# Sequence changes in a nanobody facing a PRD domain-containing protein

The target is a PRD domain-containing protein from Bacillaceae, and the chain shown may be only one domain of it.

Target sequence: MNKLEMNKKLTILLEGQIITKQAYDVTNQTYDFLAAKFNKEPIENSEMFWTHMCMALARIEKGEELEGPSQAVVDDIYQTPYMEEIKEVIEFVKDQLHHEFPKEEQDYFYLHLHGVMENNK

Starting nanobody, numbered sequentially along the chain shown: QVQLQESGGGLVQAGGSLRLSCAASGRTLGIEIMAWFRQTPGKEREFVAAIMMFYVGTLYADSVKGRLTISRGNAKNTVSLQMNVLKPDDTAVYYCAALLLYWIKNSRYWGQGTQVTVSS

Every structure and every outcome described here was computed; nothing was measured in the laboratory.

## Leu99Tyr

The first design carried the replacement Leu99Tyr, in CDR3, and its predicted affinity was higher than that of the starting nanobody. Leu99 had made only marginal contact with the target's Ile12, Leu13 and Ile18. Tyr99 packed firmly against Ile12 and Ile18, and the binder's Ile33 additionally reached the target's Leu13. The larger aromatic side chain probably covered more of this greasy patch than leucine could. Leu99Tyr was carried forward, and this design became the reference.

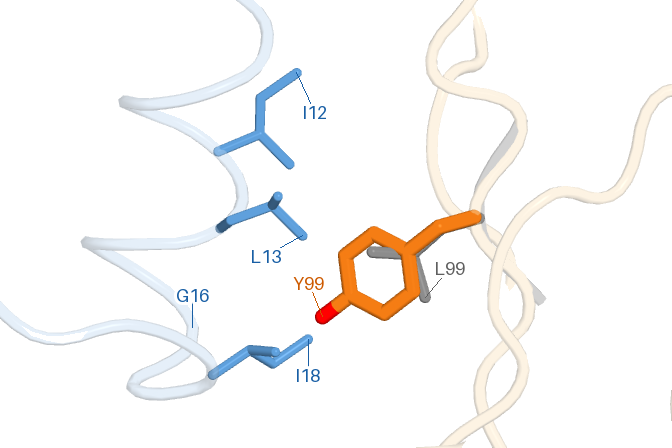
Leu99Tyr in close-up, with the old side chain in gray, the new one in orange and the target's Ile12, Leu13, Gly16 and Ile18 in blue. Here and below, any dashes link polar atoms that lie close in one sampled model; the text follows the consensus of the predictions, so the two can differ.

## Ser107Thr

Ser107Thr, also in CDR3, left predicted affinity essentially unchanged. Ser107 had only grazed the target's Ile12, and Thr107 did the same. The two side chains are both small and carry a hydroxyl group, so a similar result at the edge of the interface is unsurprising. The reference kept Ser107.

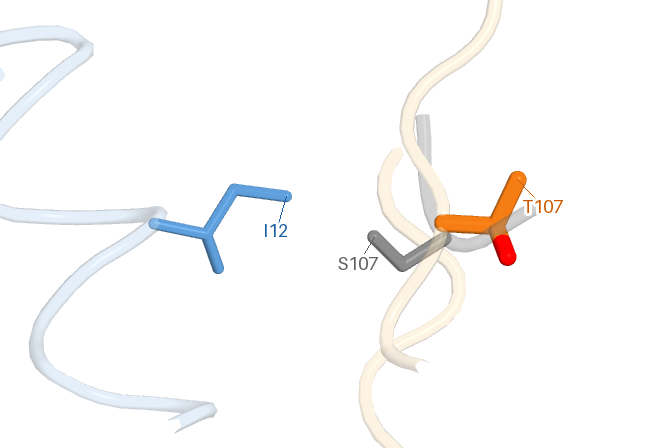
Ser107Thr beside the target's Ile12.

## Leu59Tyr

With Leu59Tyr, at the end of CDR2, the design became far less likely to bind, by the model. In the reference, Leu59 lay against the target's Ile18, Met55, Ala58 and Arg59. With tyrosine there, the complex could no longer be placed with any confidence, so no new contacts can be read. A plausible reason is size: the bulky ring may not fit where leucine did. The reference retained Leu59.

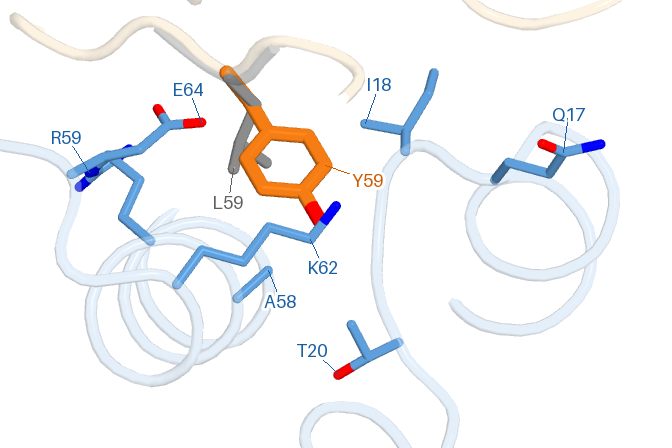
Leu59Tyr, with the target's Gln17, Ile18, Thr20, Ala58, Arg59, Lys62 and Glu64.

## Phe54Ile and Leu101Asn

This design combined Phe54Ile in CDR2 with Leu101Asn in CDR3, and its predicted affinity was about the same as the reference's. Ile54 preserved the packing of Phe54 on the target's Met48. The change at position 101 was more drastic: Leu101 had packed on the target's Lys9, Ile12 and Leu13, whereas Asn101 only brushed Glu47. Meanwhile the binder's Tyr102 gained contacts with the target's Met1 and Glu5, which may have offset the loss. Because the replacements were made together, their separate effects remain unknown. Neither was kept.

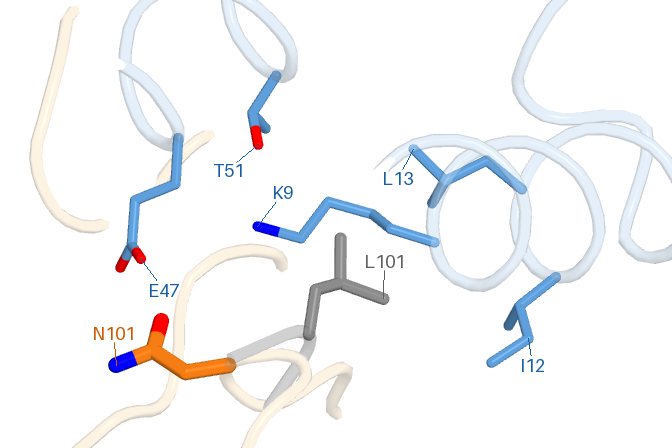
Leu101Asn, with the target's Lys9, Ile12, Leu13, Glu47 and Thr51.

## Ile33Ala

Ile33Ala, in CDR1, gave a far lower predicted affinity. Ile33 had packed on the target's Leu13, Thr51 and Met55. The alanine design yielded no reliable placement on the target, so its contacts cannot be described. Alanine offers much less apolar surface than isoleucine, and that loss is the likeliest explanation. Ile33 stayed in the reference.

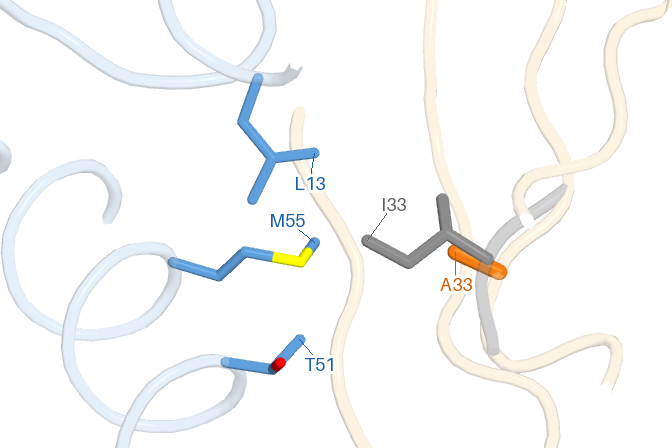
Ile33Ala laid onto the earlier design's pose, with the target's Leu13, Thr51 and Met55.

## Asn106Val

Asn106Val, in CDR3, made the design far more likely to bind, by the model. Asn106 had no steady contact with the target, but Val106 packed on Lys8 and Lys9. Elsewhere, the binder's Ala50 settled against the target's Ile18 and its Tyr102 against Met48. Although lysine ends in a charge, most of its side chain is a hydrocarbon chain, and the apolar valine probably suited that stretch better than polar asparagine. The replacement was adopted, giving a new reference with Tyr99 and Val106.

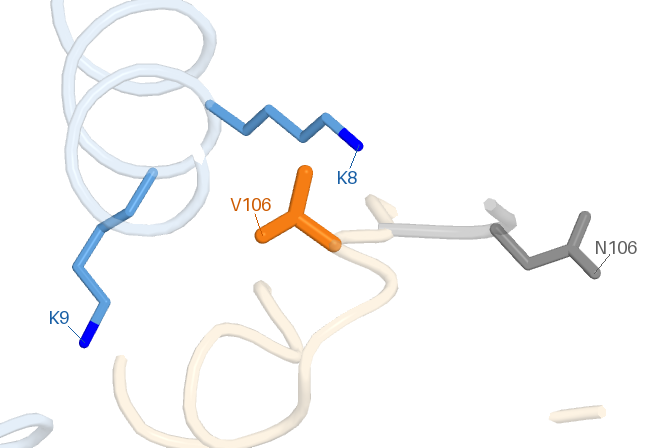
Asn106Val, with the old binder laid onto the new pose, near the target's Lys8 and Lys9.

## Ile33Val and Tyr55Glu

Here Ile33Val in CDR1 was joined by Tyr55Glu in CDR2, and predicted affinity was again higher. Val33 touched the target's Thr51 and Met55 only lightly, less than Ile33 had, and the contact with Leu13 was gone. Tyr55 had packed on Met48 and His112; Glu55 instead formed hydrogen bonds to His52 and His112 and also packed on His52. The binder's Val56 lost its contact with Tyr108. An acidic side chain suits a pair of histidines, which can hydrogen-bond and may carry positive charge, so Glu55 is the likelier source of the gain. No design separated the two, however. Both were carried into the reference.

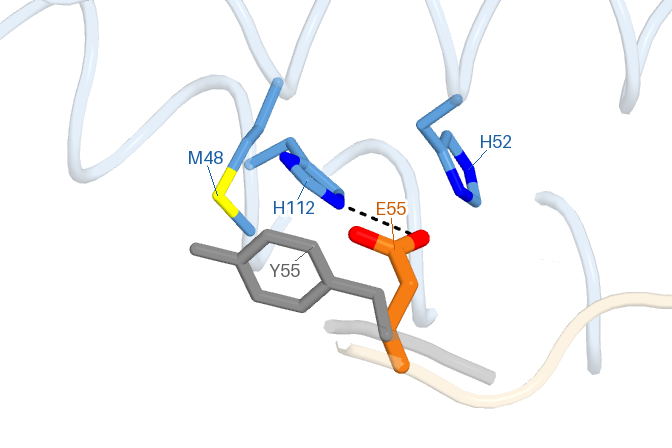
Tyr55Glu, with the target's Met48, His52 and His112.

## Gly57Tyr and Ile104Gly

Gly57Tyr in CDR2 and Ile104Gly in CDR3 were introduced together, and the design was less likely to bind, by the model. Gly57 had scarcely met the target's Arg59 and Leu66. Tyr57 packed on His52, Met55, Ala56, Arg59, Leu66 and Glu105, with a hydrogen bond to Glu105. At position 104, the packing of isoleucine on the target's Glu5 dwindled to a graze. The binder's Glu55, Val56 and Tyr102 also lost packing on His52, Leu66 and Met48 respectively. The many new contacts of Tyr57 evidently did not compensate, but the fault cannot be assigned to either replacement. The reference was unchanged.

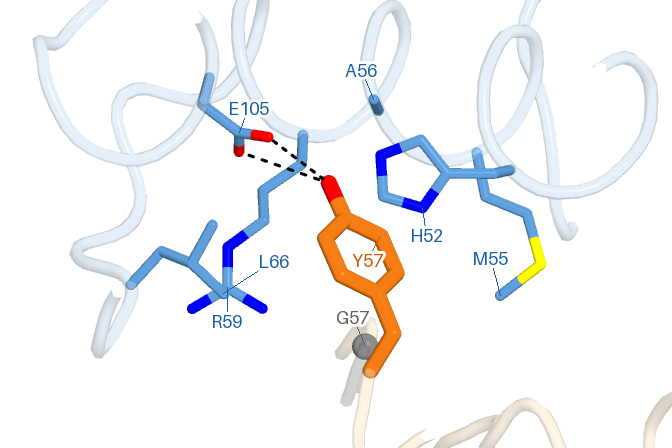
Gly57Tyr, with the target's His52, Met55, Ala56, Arg59, Leu66 and Glu105.

## Met52Glu

Met52Glu, in CDR2, produced no real change in predicted affinity. Met52 had packed on the target's Thr51, His52 and Met55. Glu52 still packed on His52 and Met55, and added a hydrogen bond to His52 and a salt bridge with Arg59. In exchange, Glu55 of the binder lost its hydrogen bond to His52, and the backbone of Thr58 lost its bond to Arg59. New polar contacts may simply have replaced old ones. Met52 remained in the reference.

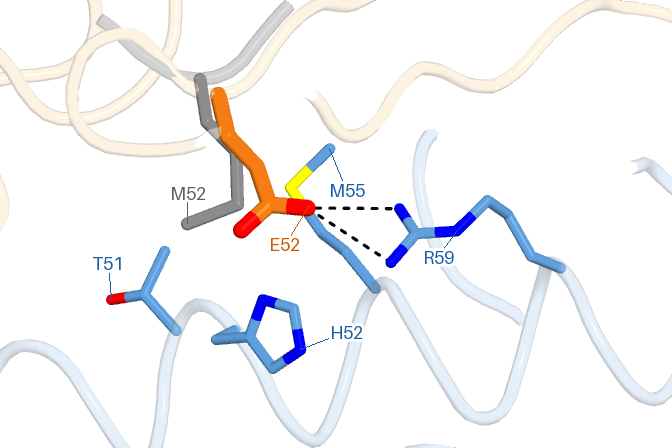
Met52Glu, with the target's Thr51, His52, Met55 and Arg59.

## Met53Val

The neighboring replacement, Met53Val, was likewise neutral in predicted affinity. Neither Met53 nor Val53 made steady contact with the target, which fits the lack of effect. The reference kept methionine here.

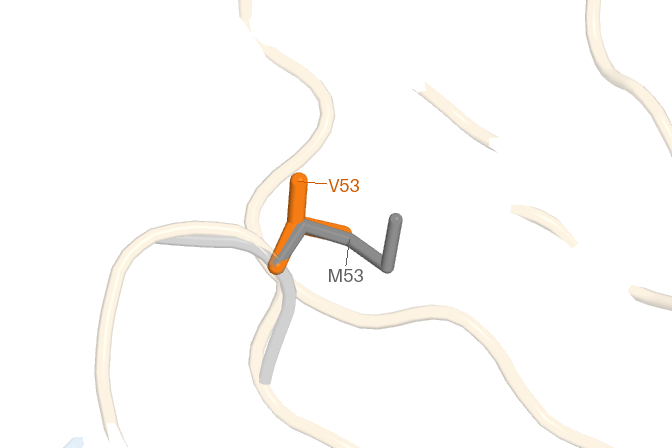
Met53Val, where no target residue lies close enough to be drawn.

## Val106Leu

Val106Leu returned to the CDR3 position altered earlier, and predicted affinity was lower. Leu106 packed on the target's Lys8 and Lys9 just as Val106 had, so its own contacts do not explain the drop. The differences lay elsewhere: the binder's Phe37 lost Ile18, and its Tyr102 lost Glu47 and Met48. Leucine's extra bulk may have disturbed these neighbors. Val106 was retained.

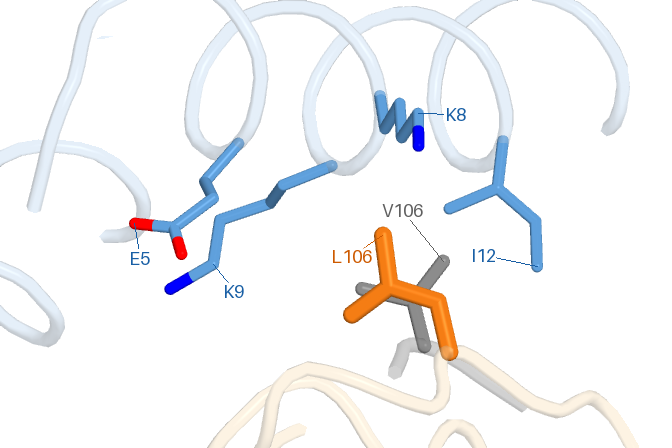
Val106Leu, with the target's Glu5, Lys8, Lys9 and Ile12.

## Ala50Met and Ile104His

The pairing of Ala50Met in CDR2 with Ile104His in CDR3 was far less likely to bind, by the model. Met50 kept the contact of Ala50 with the target's Ile18 and added Met55. His104 made no steady contact, whereas Ile104 had packed on Glu5. Tyr102 of the binder lost both Glu47 and Met48, and the backbone bond from Thr58 to Arg59 disappeared. New packing by the binder's Trp103 on Glu47, and by Val106 and Arg108 on Ile12, did not make up for this. The two effects cannot be disentangled, and the reference stood.

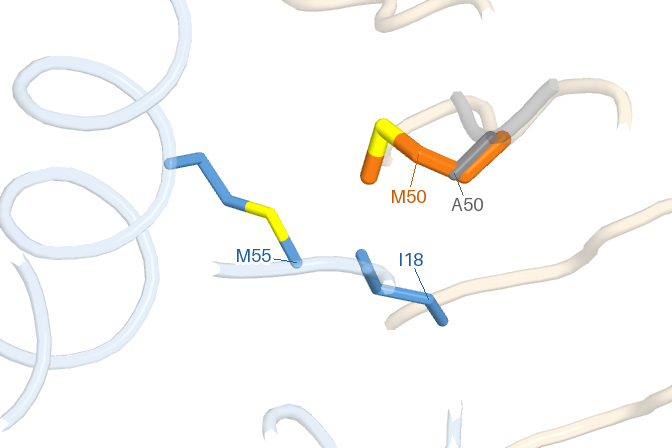
Ala50Met, with the target's Ile18 and Met55.

## Gly57Pro

Gly57Pro, in CDR2, lowered predicted affinity. Pro57 packed on the target's Leu66 and Tyr108, more than Gly57 had managed. Yet three binder residues lost contacts: Ala50 with Ile18, Val56 with Leu66, and Ile104 with Glu5. Proline is far more rigid than glycine, and the loop may need that lost flexibility. Gly57 stayed.

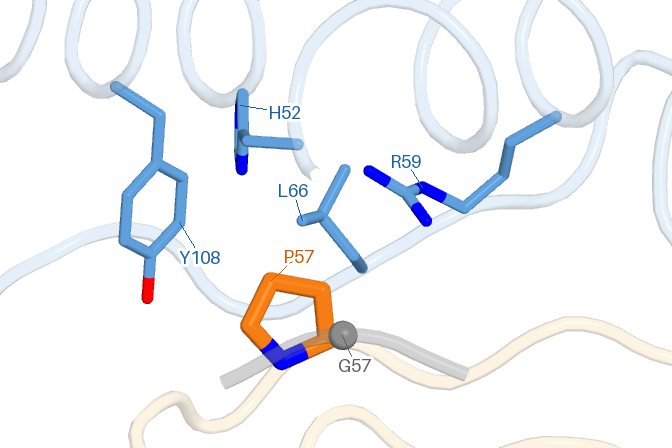
Gly57Pro, with the target's His52, Arg59, Leu66 and Tyr108.

## Leu59Pro

Leu59Pro, at the CDR2 position where tyrosine had been tried, also reduced predicted affinity. The binder shifted on the target, and Pro59 had no steady contact in place of leucine's packing on Ile18, Met55, Ala58 and Arg59. The backbone bond from Thr58 to Arg59 was lost, and the binder's Asp62 came near the target's Glu67, a meeting of like charges. The missing apolar contact of leucine is a reasonable explanation. Leu59 was kept.

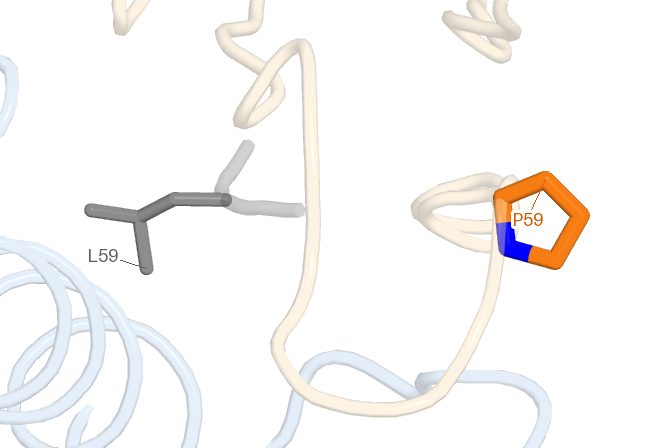
Leu59Pro, with the old binder laid onto the new pose and no target residue close enough to be drawn.

## Tyr99Ile

Tyr99Ile, in CDR3, caused a large fall in predicted affinity. Tyr99 had packed on the target's Ile12, Leu13 and Ile18, but Ile99 held only Ile12. Leu101 of the binder moved from Leu13 to Met1 and Glu47, while Ala50 lost Ile18. As with the original leucine, an aliphatic side chain appeared to cover this patch less well than tyrosine. The reference retained Tyr99.

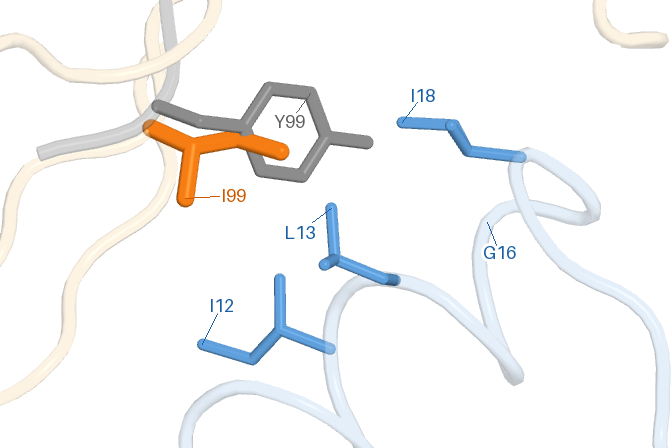
Tyr99Ile, with the target's Ile12, Leu13, Gly16 and Ile18.

## Ala35Asp

Ala35Asp, in CDR1, made the design far less likely to bind, by the model. Ala35 had just touched the target's Ile18; Asp35 packed against it. The binder's Phe37 lost its own contact with Ile18, and Lys65 lost its hydrogen bond to the backbone of Lys62. A negative charge pressed against an apolar isoleucine is probably unfavorable. Ala35 was kept.

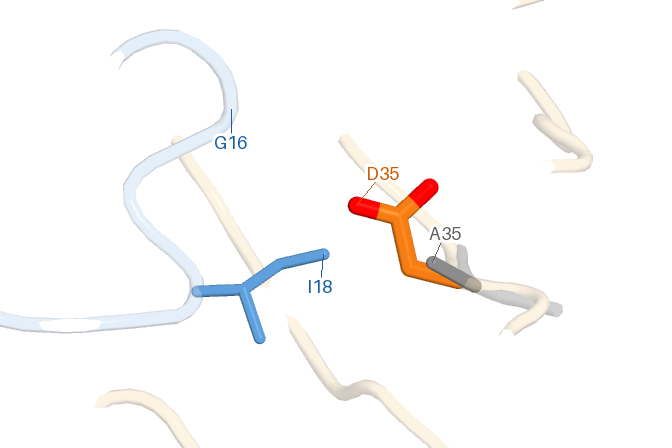
Ala35Asp, with the target's Gly16 and Ile18.

## The best design

The best design overall was therefore the reference carrying Leu99Tyr, Asn106Val, Ile33Val and Tyr55Glu. Its predicted affinity was far higher than that of the starting nanobody.

Best nanobody sequence: QVQLQESGGGLVQAGGSLRLSCAASGRTLGIEVMAWFRQTPGKEREFVAAIMMFEVGTLYADSVKGRLTISRGNAKNTVSLQMNVLKPDDTAVYYCAAYLLYWIKVSRYWGQGTQVTVSS

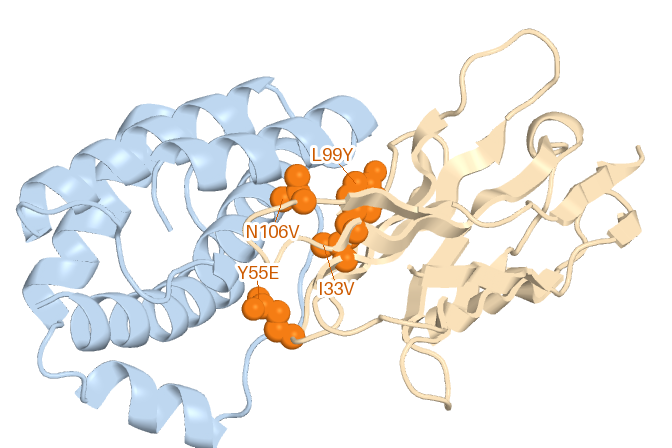
The whole complex, with the target in pale blue, the binder in pale orange and the side chains that differ from the start as orange spheres.

## What this target wants from a binder

The predictions favor an apolar center facing the target's Ile12, Leu13 and Ile18. Position 99 calls for tyrosine, since leucine and isoleucine both fared worse, and position 59 for leucine rather than tyrosine or proline. Position 33 needs more than alanine; valine was accepted, though only alongside Glu55.

Around this center, chemistry should match the neighbor. Valine at 106 suits Lys8 and Lys9 better than asparagine or leucine, and glutamate at 55 probably suits His52 and His112. The salt bridge from Glu32 to Lys9 persists in the best design, but position 32 was never varied.

The predictions advise against a charge at position 35 and against proline at 57, where glycine is the safer choice. Changes at 50 and 104 appeared only in weaker pairs, so caution there is provisional. Positions 52, 53 and 107 tolerated the replacements tried. Above all, added contacts did not guarantee a better prediction when neighboring ones were lost.